User: What is the target, and where does the binder sit?

Reply: The target is a MarR-type helix-turn-helix protein from Streptomycetaceae. The binder, a nanobody, sits across two helices, a loop and neighboring strands. All structures and binding effects described here are inferred by computation, not observed in experiments.

User: Here are the sequences, each numbered sequentially, with no antibody numbering scheme.

Target: MAERSRARGLSYHHQLVLETLADQGPHARRDLAARIELPVADLSRAIGDLAARGLVQVMVVNIGGRHEVVTLTPAGTTELMALQDDMKSVQDLLLASITRGERAQLHYILRRVCATAARAGAGESATSPAPPGGPS

Starting nanobody: EVQLVESGGGVVQPGGSLRLSCAASGFTISSYAMYWYRQAAGIERELIATISTFGYTYYVDSVKGRFTISRDNSENTMYLQMNSLRAEDTGLYYCARLDKYAPGGHYWGQGTLVTVSS

What happens on mutating the binder's tyrosine 35 to histidine and serine 52 to threonine?

Reply: Tyr35 hydrogen-bonds to the target's backbone at Leu21 and Ala22, and Ser52 does so at Pro26. The pair is predicted to be harmful. No reliable binding arrangement emerges, and either mutation could be responsible.

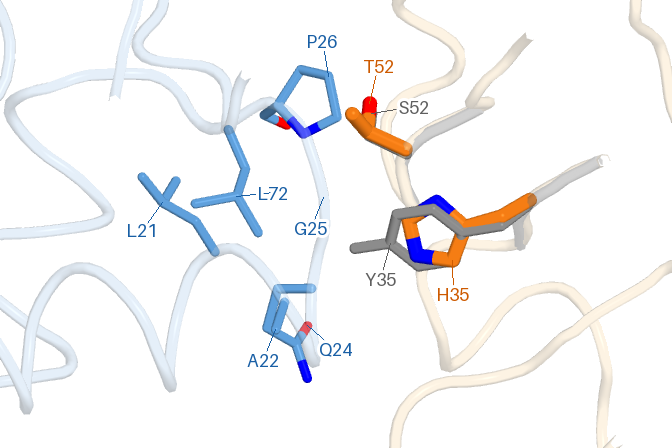
Tyrosine 35 to histidine and serine 52 to threonine, overlaid on the earlier pose, with old side chains gray, new ones orange and target residues, including Leu21, Ala22 and Pro26, blue. Each close-up shows one of several predicted models, with close polar atoms joined by dashes; a bond that most other predictions lack is treated as absent in the text.

User: What about tyrosine 32 to arginine?

Reply: Tyr32, in CDR1, only grazes the target's Asp23. The mutation is a predicted gain and is carried forward. Arg32 forms a salt bridge with Asp23, so complementary charge is the likely reason. The binder's Tyr56 also gains a hydrogen bond to target His67.

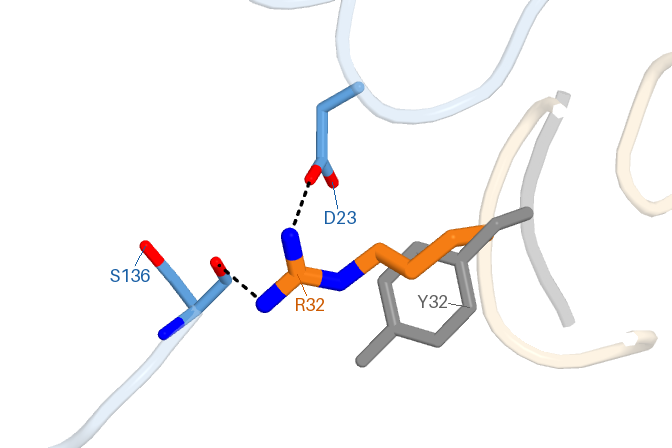
Tyrosine 32 to arginine, beside target Asp23.

User: And alanine 33 to serine?

Reply: Ala33 makes a backbone-to-backbone hydrogen bond with target Asp23 and rests against Gln24. Serine scores far below the best design so far. The complex cannot be modelled with confidence, but such a close approach may leave no room for a hydroxyl.

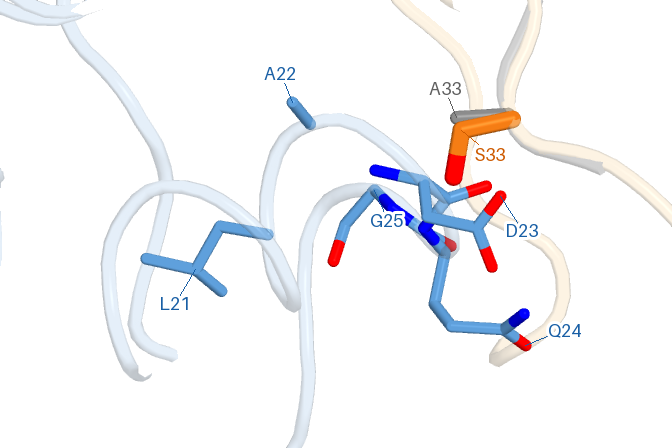
Alanine 33 to serine, overlaid on the earlier pose near target Asp23 and Gln24.

User: How does alanine 33 to threonine compare?

Reply: This replaces the same methyl group beside target Asp23 and Gln24. It too is a large predicted loss, with no dependable pose. Both substitutes add size and polarity, suggesting that this spot suits a tiny nonpolar side chain.

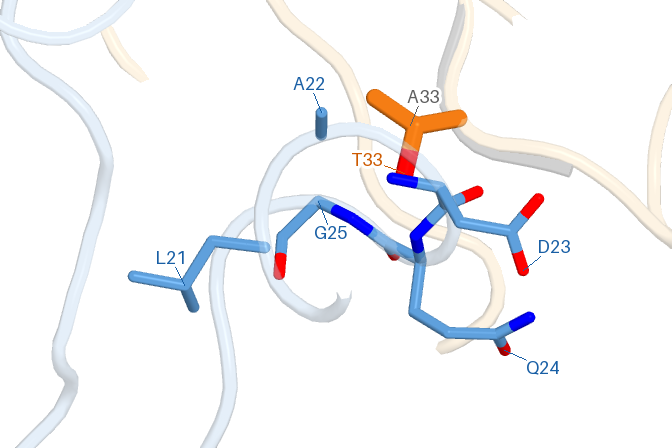
Alanine 33 to threonine, overlaid on the earlier pose near target Asp23 and Gln24.

User: What does histidine 106 to tryptophan do?

Reply: His106, in CDR3, lies against the target's Met81. Tryptophan is predicted to impair binding severely. The nanobody's placement becomes uncertain, perhaps because the larger ring crowds the helix or reshapes CDR3.

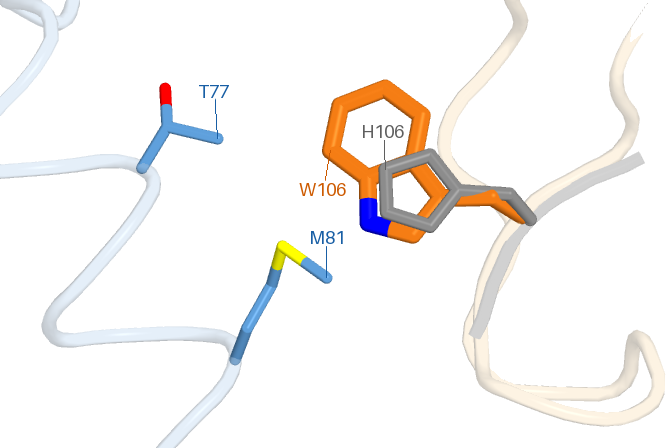
Histidine 106 to tryptophan, with target Thr77 and Met81.

User: And next door, glycine 105 to glutamate?

Reply: Gly105 just brushes target Met81. The mutation is predicted to be harmless but no improvement, so glycine stays. Glu105 finds no steady partner. The binder's Tyr37 and Asp99 gain hydrogen bonds to target Thr77 and Gln84, while its Lys100 trades a salt bridge with target Glu19 for simple packing. These shifts may cancel out.

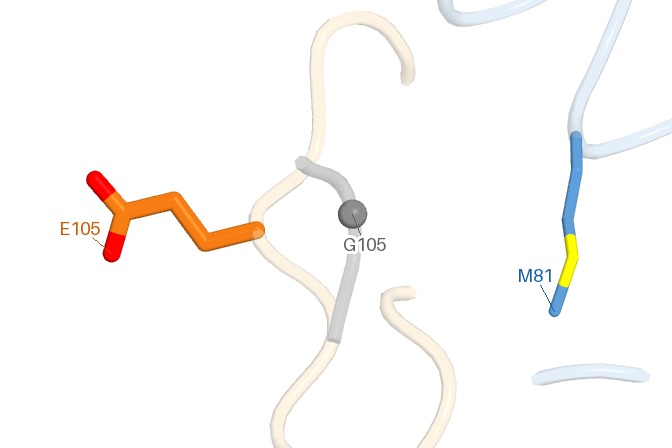
Glycine 105 to glutamate, near target Met81.

User: What about serine 52 to histidine?

Reply: Ser52, in CDR2, nestles against target Gly25 and Pro26, hydrogen-bonding to the proline's backbone. This design scores far below the best so far and has no trustworthy pose. A ring probably cannot fit where the small hydroxyl meets the loop.

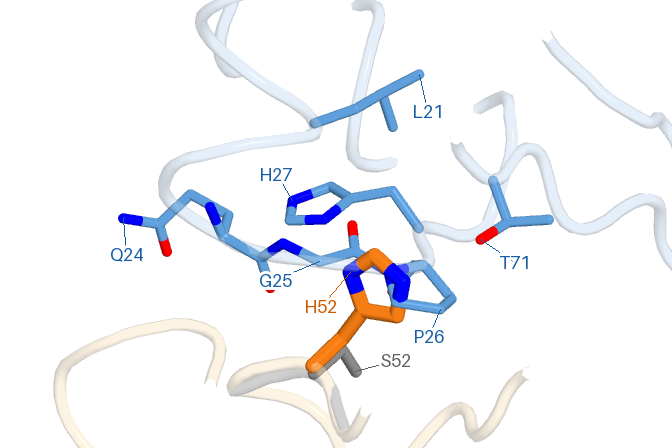
Serine 52 to histidine, overlaid on the earlier pose near target Gly25 and Pro26.

User: Serine 31 to threonine?

Reply: Ser31, in CDR1, has only glancing contact with target Gln24. Predicted binding is essentially unchanged, and serine stays. Thr31 is just as peripheral, which probably explains why its extra methyl matters little.

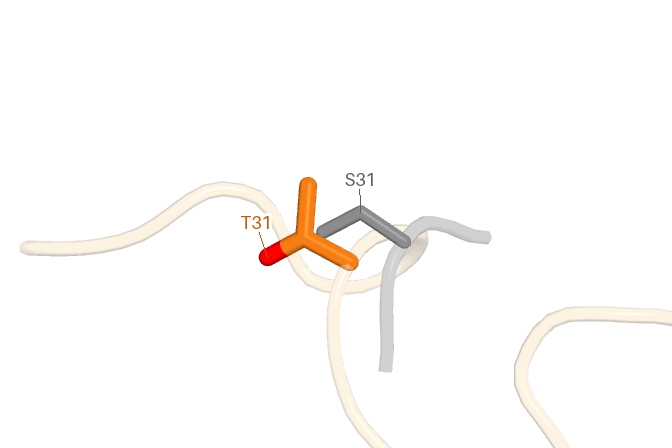
Serine 31 to threonine, with no target residue close enough to draw.

User: What if phenylalanine 54 to glutamate is combined with leucine 98 to tyrosine?

Reply: Phe54, in CDR2, touches target His27 and Asp31, while Leu98, in CDR3, touches Ala22. The pair is predicted to be helpful, and both mutations join the best design so far.

Glu54 keeps only the His27 contact. Tyr98 spans two target helices, contacting Ala22, Asp23, Leu80, Met81 and Gln84 and hydrogen-bonding to Gln84, although the binder's Tyr35 loses its bond to Leu21. The tyrosine's reach is a plausible explanation, but this design cannot separate the two mutations.

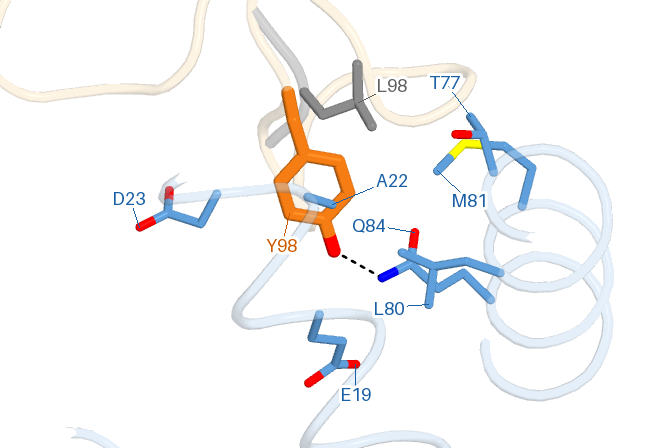
Leucine 98 to tyrosine, among target Ala22, Asp23, Leu80, Met81 and Gln84.

User: Then what about tyrosine 98 to phenylalanine?

Reply: Tyr98 lies between those helices, bonded to target Gln84. Removing its hydroxyl is a predicted loss. Phe98 keeps much of the packing but lacks the hydrogen bond, suggesting that the hydroxyl contributes something the ring alone cannot.

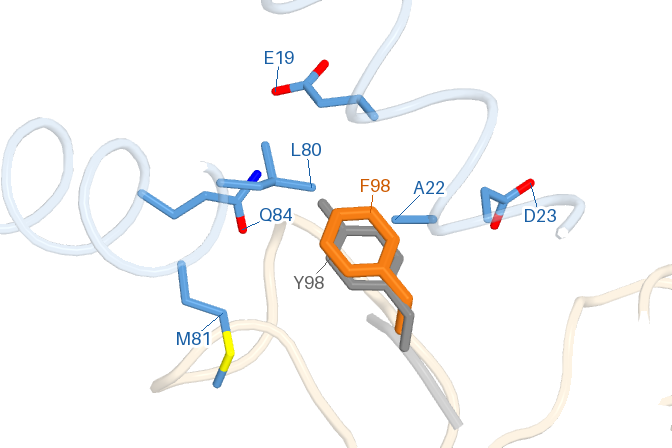
Tyrosine 98 to phenylalanine, with target Ala22, Leu80 and Gln84.

User: And glutamate 54 to serine with tyrosine 98 to leucine?

Reply: Glu54 touches target His27, and Tyr98 bridges the helices. This design scores below the best so far. Ser54 makes no lasting contact, and Leu98 touches target Ala22, Thr77 and Met81 without bonding to Gln84, which the binder's Lys100 now touches. Shortening either side chain could account for the drop.

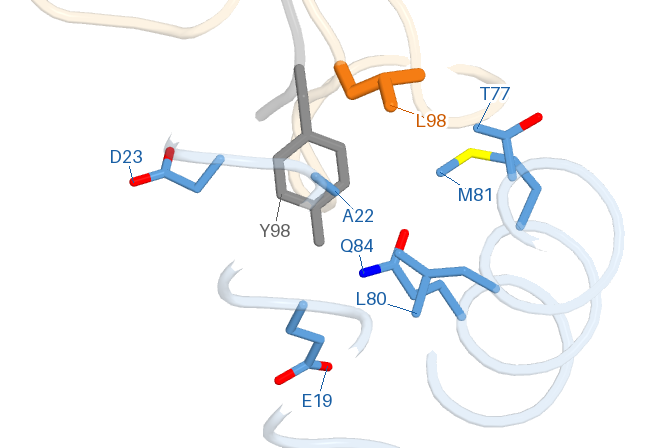
Tyrosine 98 to leucine, with target Ala22, Thr77, Met81 and Gln84.

User: How does tyrosine 58 to phenylalanine fare?

Reply: Tyr58, in CDR2, rests on target Thr71 and Pro74. The mutation is predicted to be neutral and is not kept. Phe58 makes the same contacts, so here the ring appears to do the work.

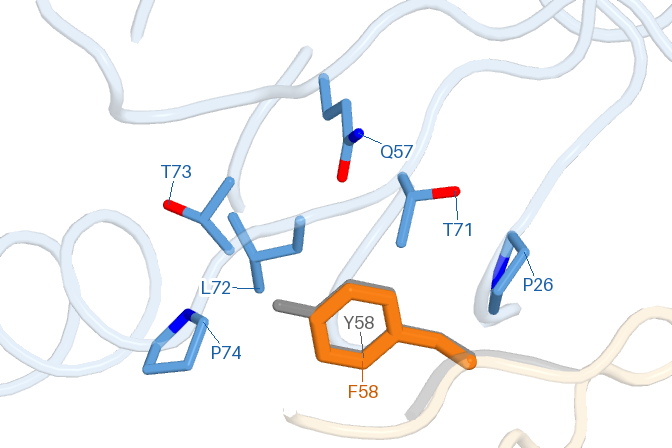
Tyrosine 58 to phenylalanine, beside target Thr71 and Pro74.

User: Threonine 50 to asparagine?

Reply: Thr50, also in CDR2, sits against target Pro26. Asparagine is predicted to impair binding. It still touches Pro26, so the contacts do not explain the difference.

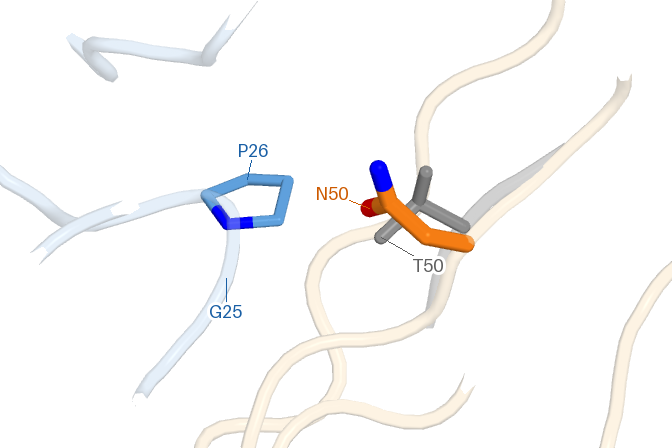
Threonine 50 to asparagine, beside target Gly25 and Pro26.

User: What about glycine 105 to tyrosine?

Reply: Gly105 makes only faint contact with target Met81. Tyrosine is predicted to improve binding and is carried forward. Tyr105 lies along Met81, Gln84 and Asp85, hydrogen-bonding to both the backbone and side chain of Asp85, while the binder's Tyr98 and His106 let go of Met81. Since glutamate made no difference here, the gain probably comes from a ring that covers the helix and carries a hydrogen-bond donor.

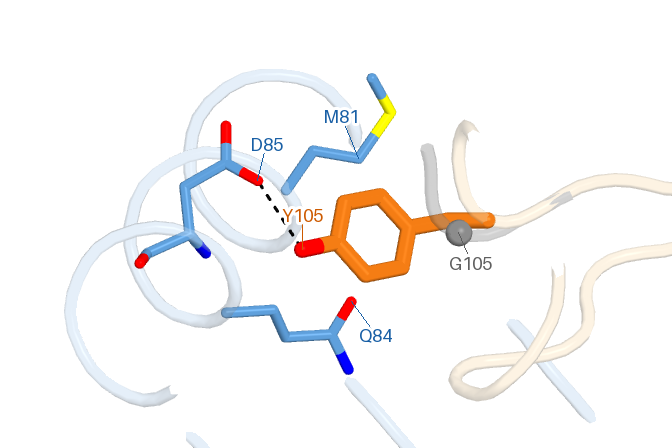
Glycine 105 to tyrosine, with target Met81, Gln84 and Asp85.

User: And arginine 32 to tyrosine with threonine 50 to phenylalanine?

Reply: Arg32 pairs with target Asp23, and Thr50 touches Pro26. The result is a large predicted loss, without a credible pose. Giving up the salt bridge and forcing a ring against the proline could both contribute.

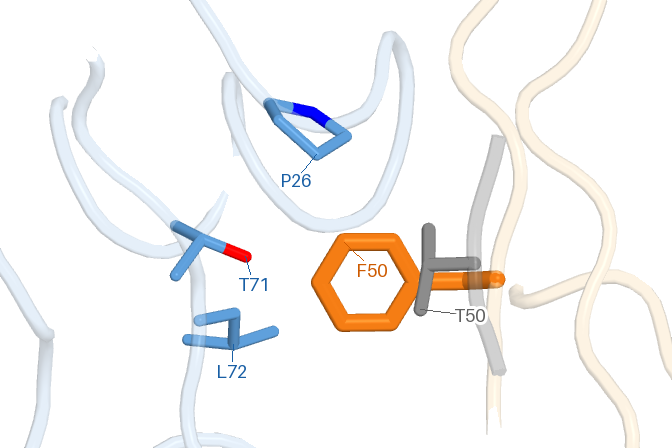
Threonine 50 to phenylalanine, with target Pro26, Thr71 and Leu72.

User: What about tyrosine 56 to asparagine with tyrosine 105 to alanine?

Reply: Tyr56 covers target Pro26, Ala28 and Val69 and bonds to His67, while Tyr105 lies along Met81, Gln84 and Asp85. The design scores far below the best so far.

Asn56 touches only Pro26, bonding to its backbone, and Ala105 touches only Gln84. The binder's His106 regains Met81, but its Thr53 loses a bond to the backbone of target Gln24. Lost aromatic coverage is the likely cause, though each mutation's share is unknown.

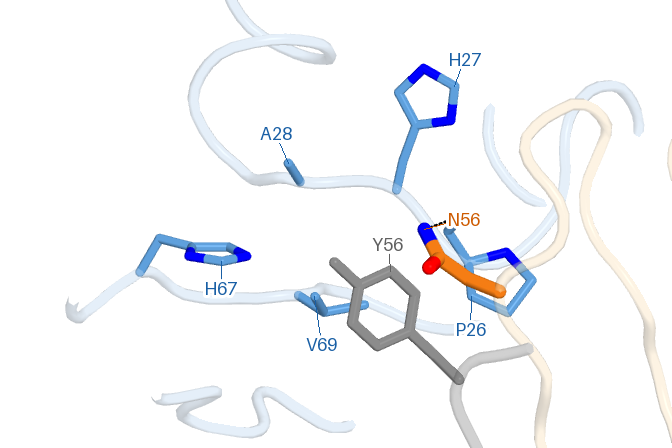
Tyrosine 56 to asparagine, with target Pro26, Ala28, His67 and Val69.

User: And tyrosine 35 to leucine?

Reply: Tyr35 hydrogen-bonds to the backbone of target Ala22. Leucine is predicted to be very harmful, leaving no well-defined complex. It cannot make that bond, and the shorter histidine in the earlier pair may not reach, so tyrosine's length and hydroxyl probably both matter.

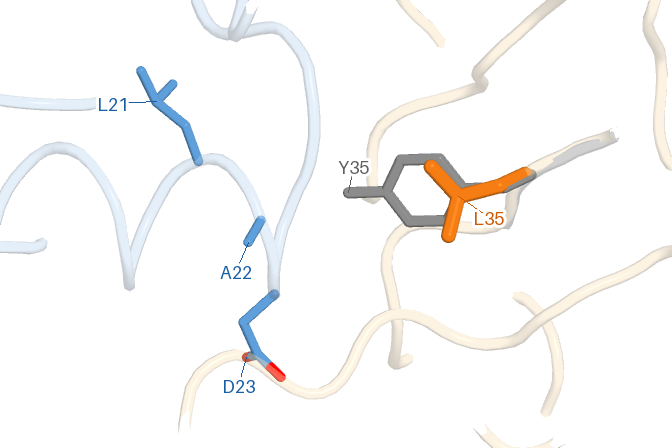
Tyrosine 35 to leucine, overlaid on the earlier pose near target Leu21, Ala22 and Asp23.

User: Which design ranks highest overall?

Reply: It combines tyrosine 32 to arginine, phenylalanine 54 to glutamate, leucine 98 to tyrosine and glycine 105 to tyrosine. It scores far above the start, and its interface is predicted with moderate confidence.

Sequence: EVQLVESGGGVVQPGGSLRLSCAASGFTISSRAMYWYRQAAGIERELIATISTEGYTYYVDSVKGRFTISRDNSENTMYLQMNSLRAEDTGLYYCARYDKYAPGYHYWGQGTLVTVSS

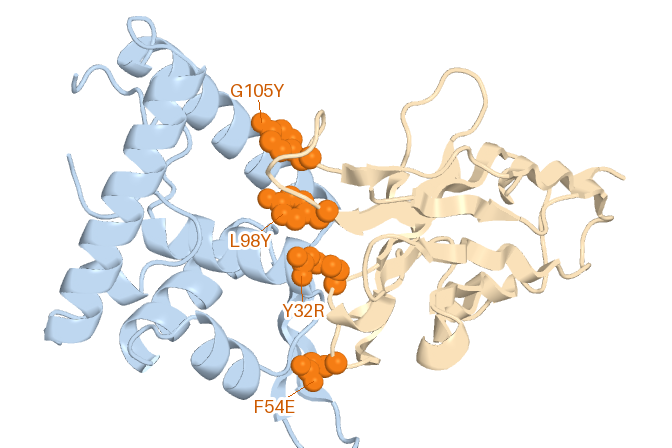
The whole complex, with the target pale blue, the binder pale orange and side chains that differ from the start as orange spheres.

User: So what does this target want from a binder?

Reply: The predictions favor a positive charge at binder position 32, facing target Asp23, and tyrosines at 98 and 105 that cover the helices and hydrogen-bond to Gln84 and Asp85. They also favor keeping Tyr35 for its bond to the target's backbone and probably Tyr56 for its broad packing, while either tyrosine or phenylalanine serves at 58. Glu54 is less certain: in the top design it forms a salt bridge with target Arg35 but sits near the like-charged Asp31, and it is never changed alone.

Along the target's stretch from Asp23 to Pro26, the predictions favor small binder residues: Ala33, Thr50 and Ser52, alongside Thr53, which hydrogen-bonds to Gln24. They argue against adding bulk at 33, 50, 52 or 106, and against removing hydroxyls that have a partner on the target.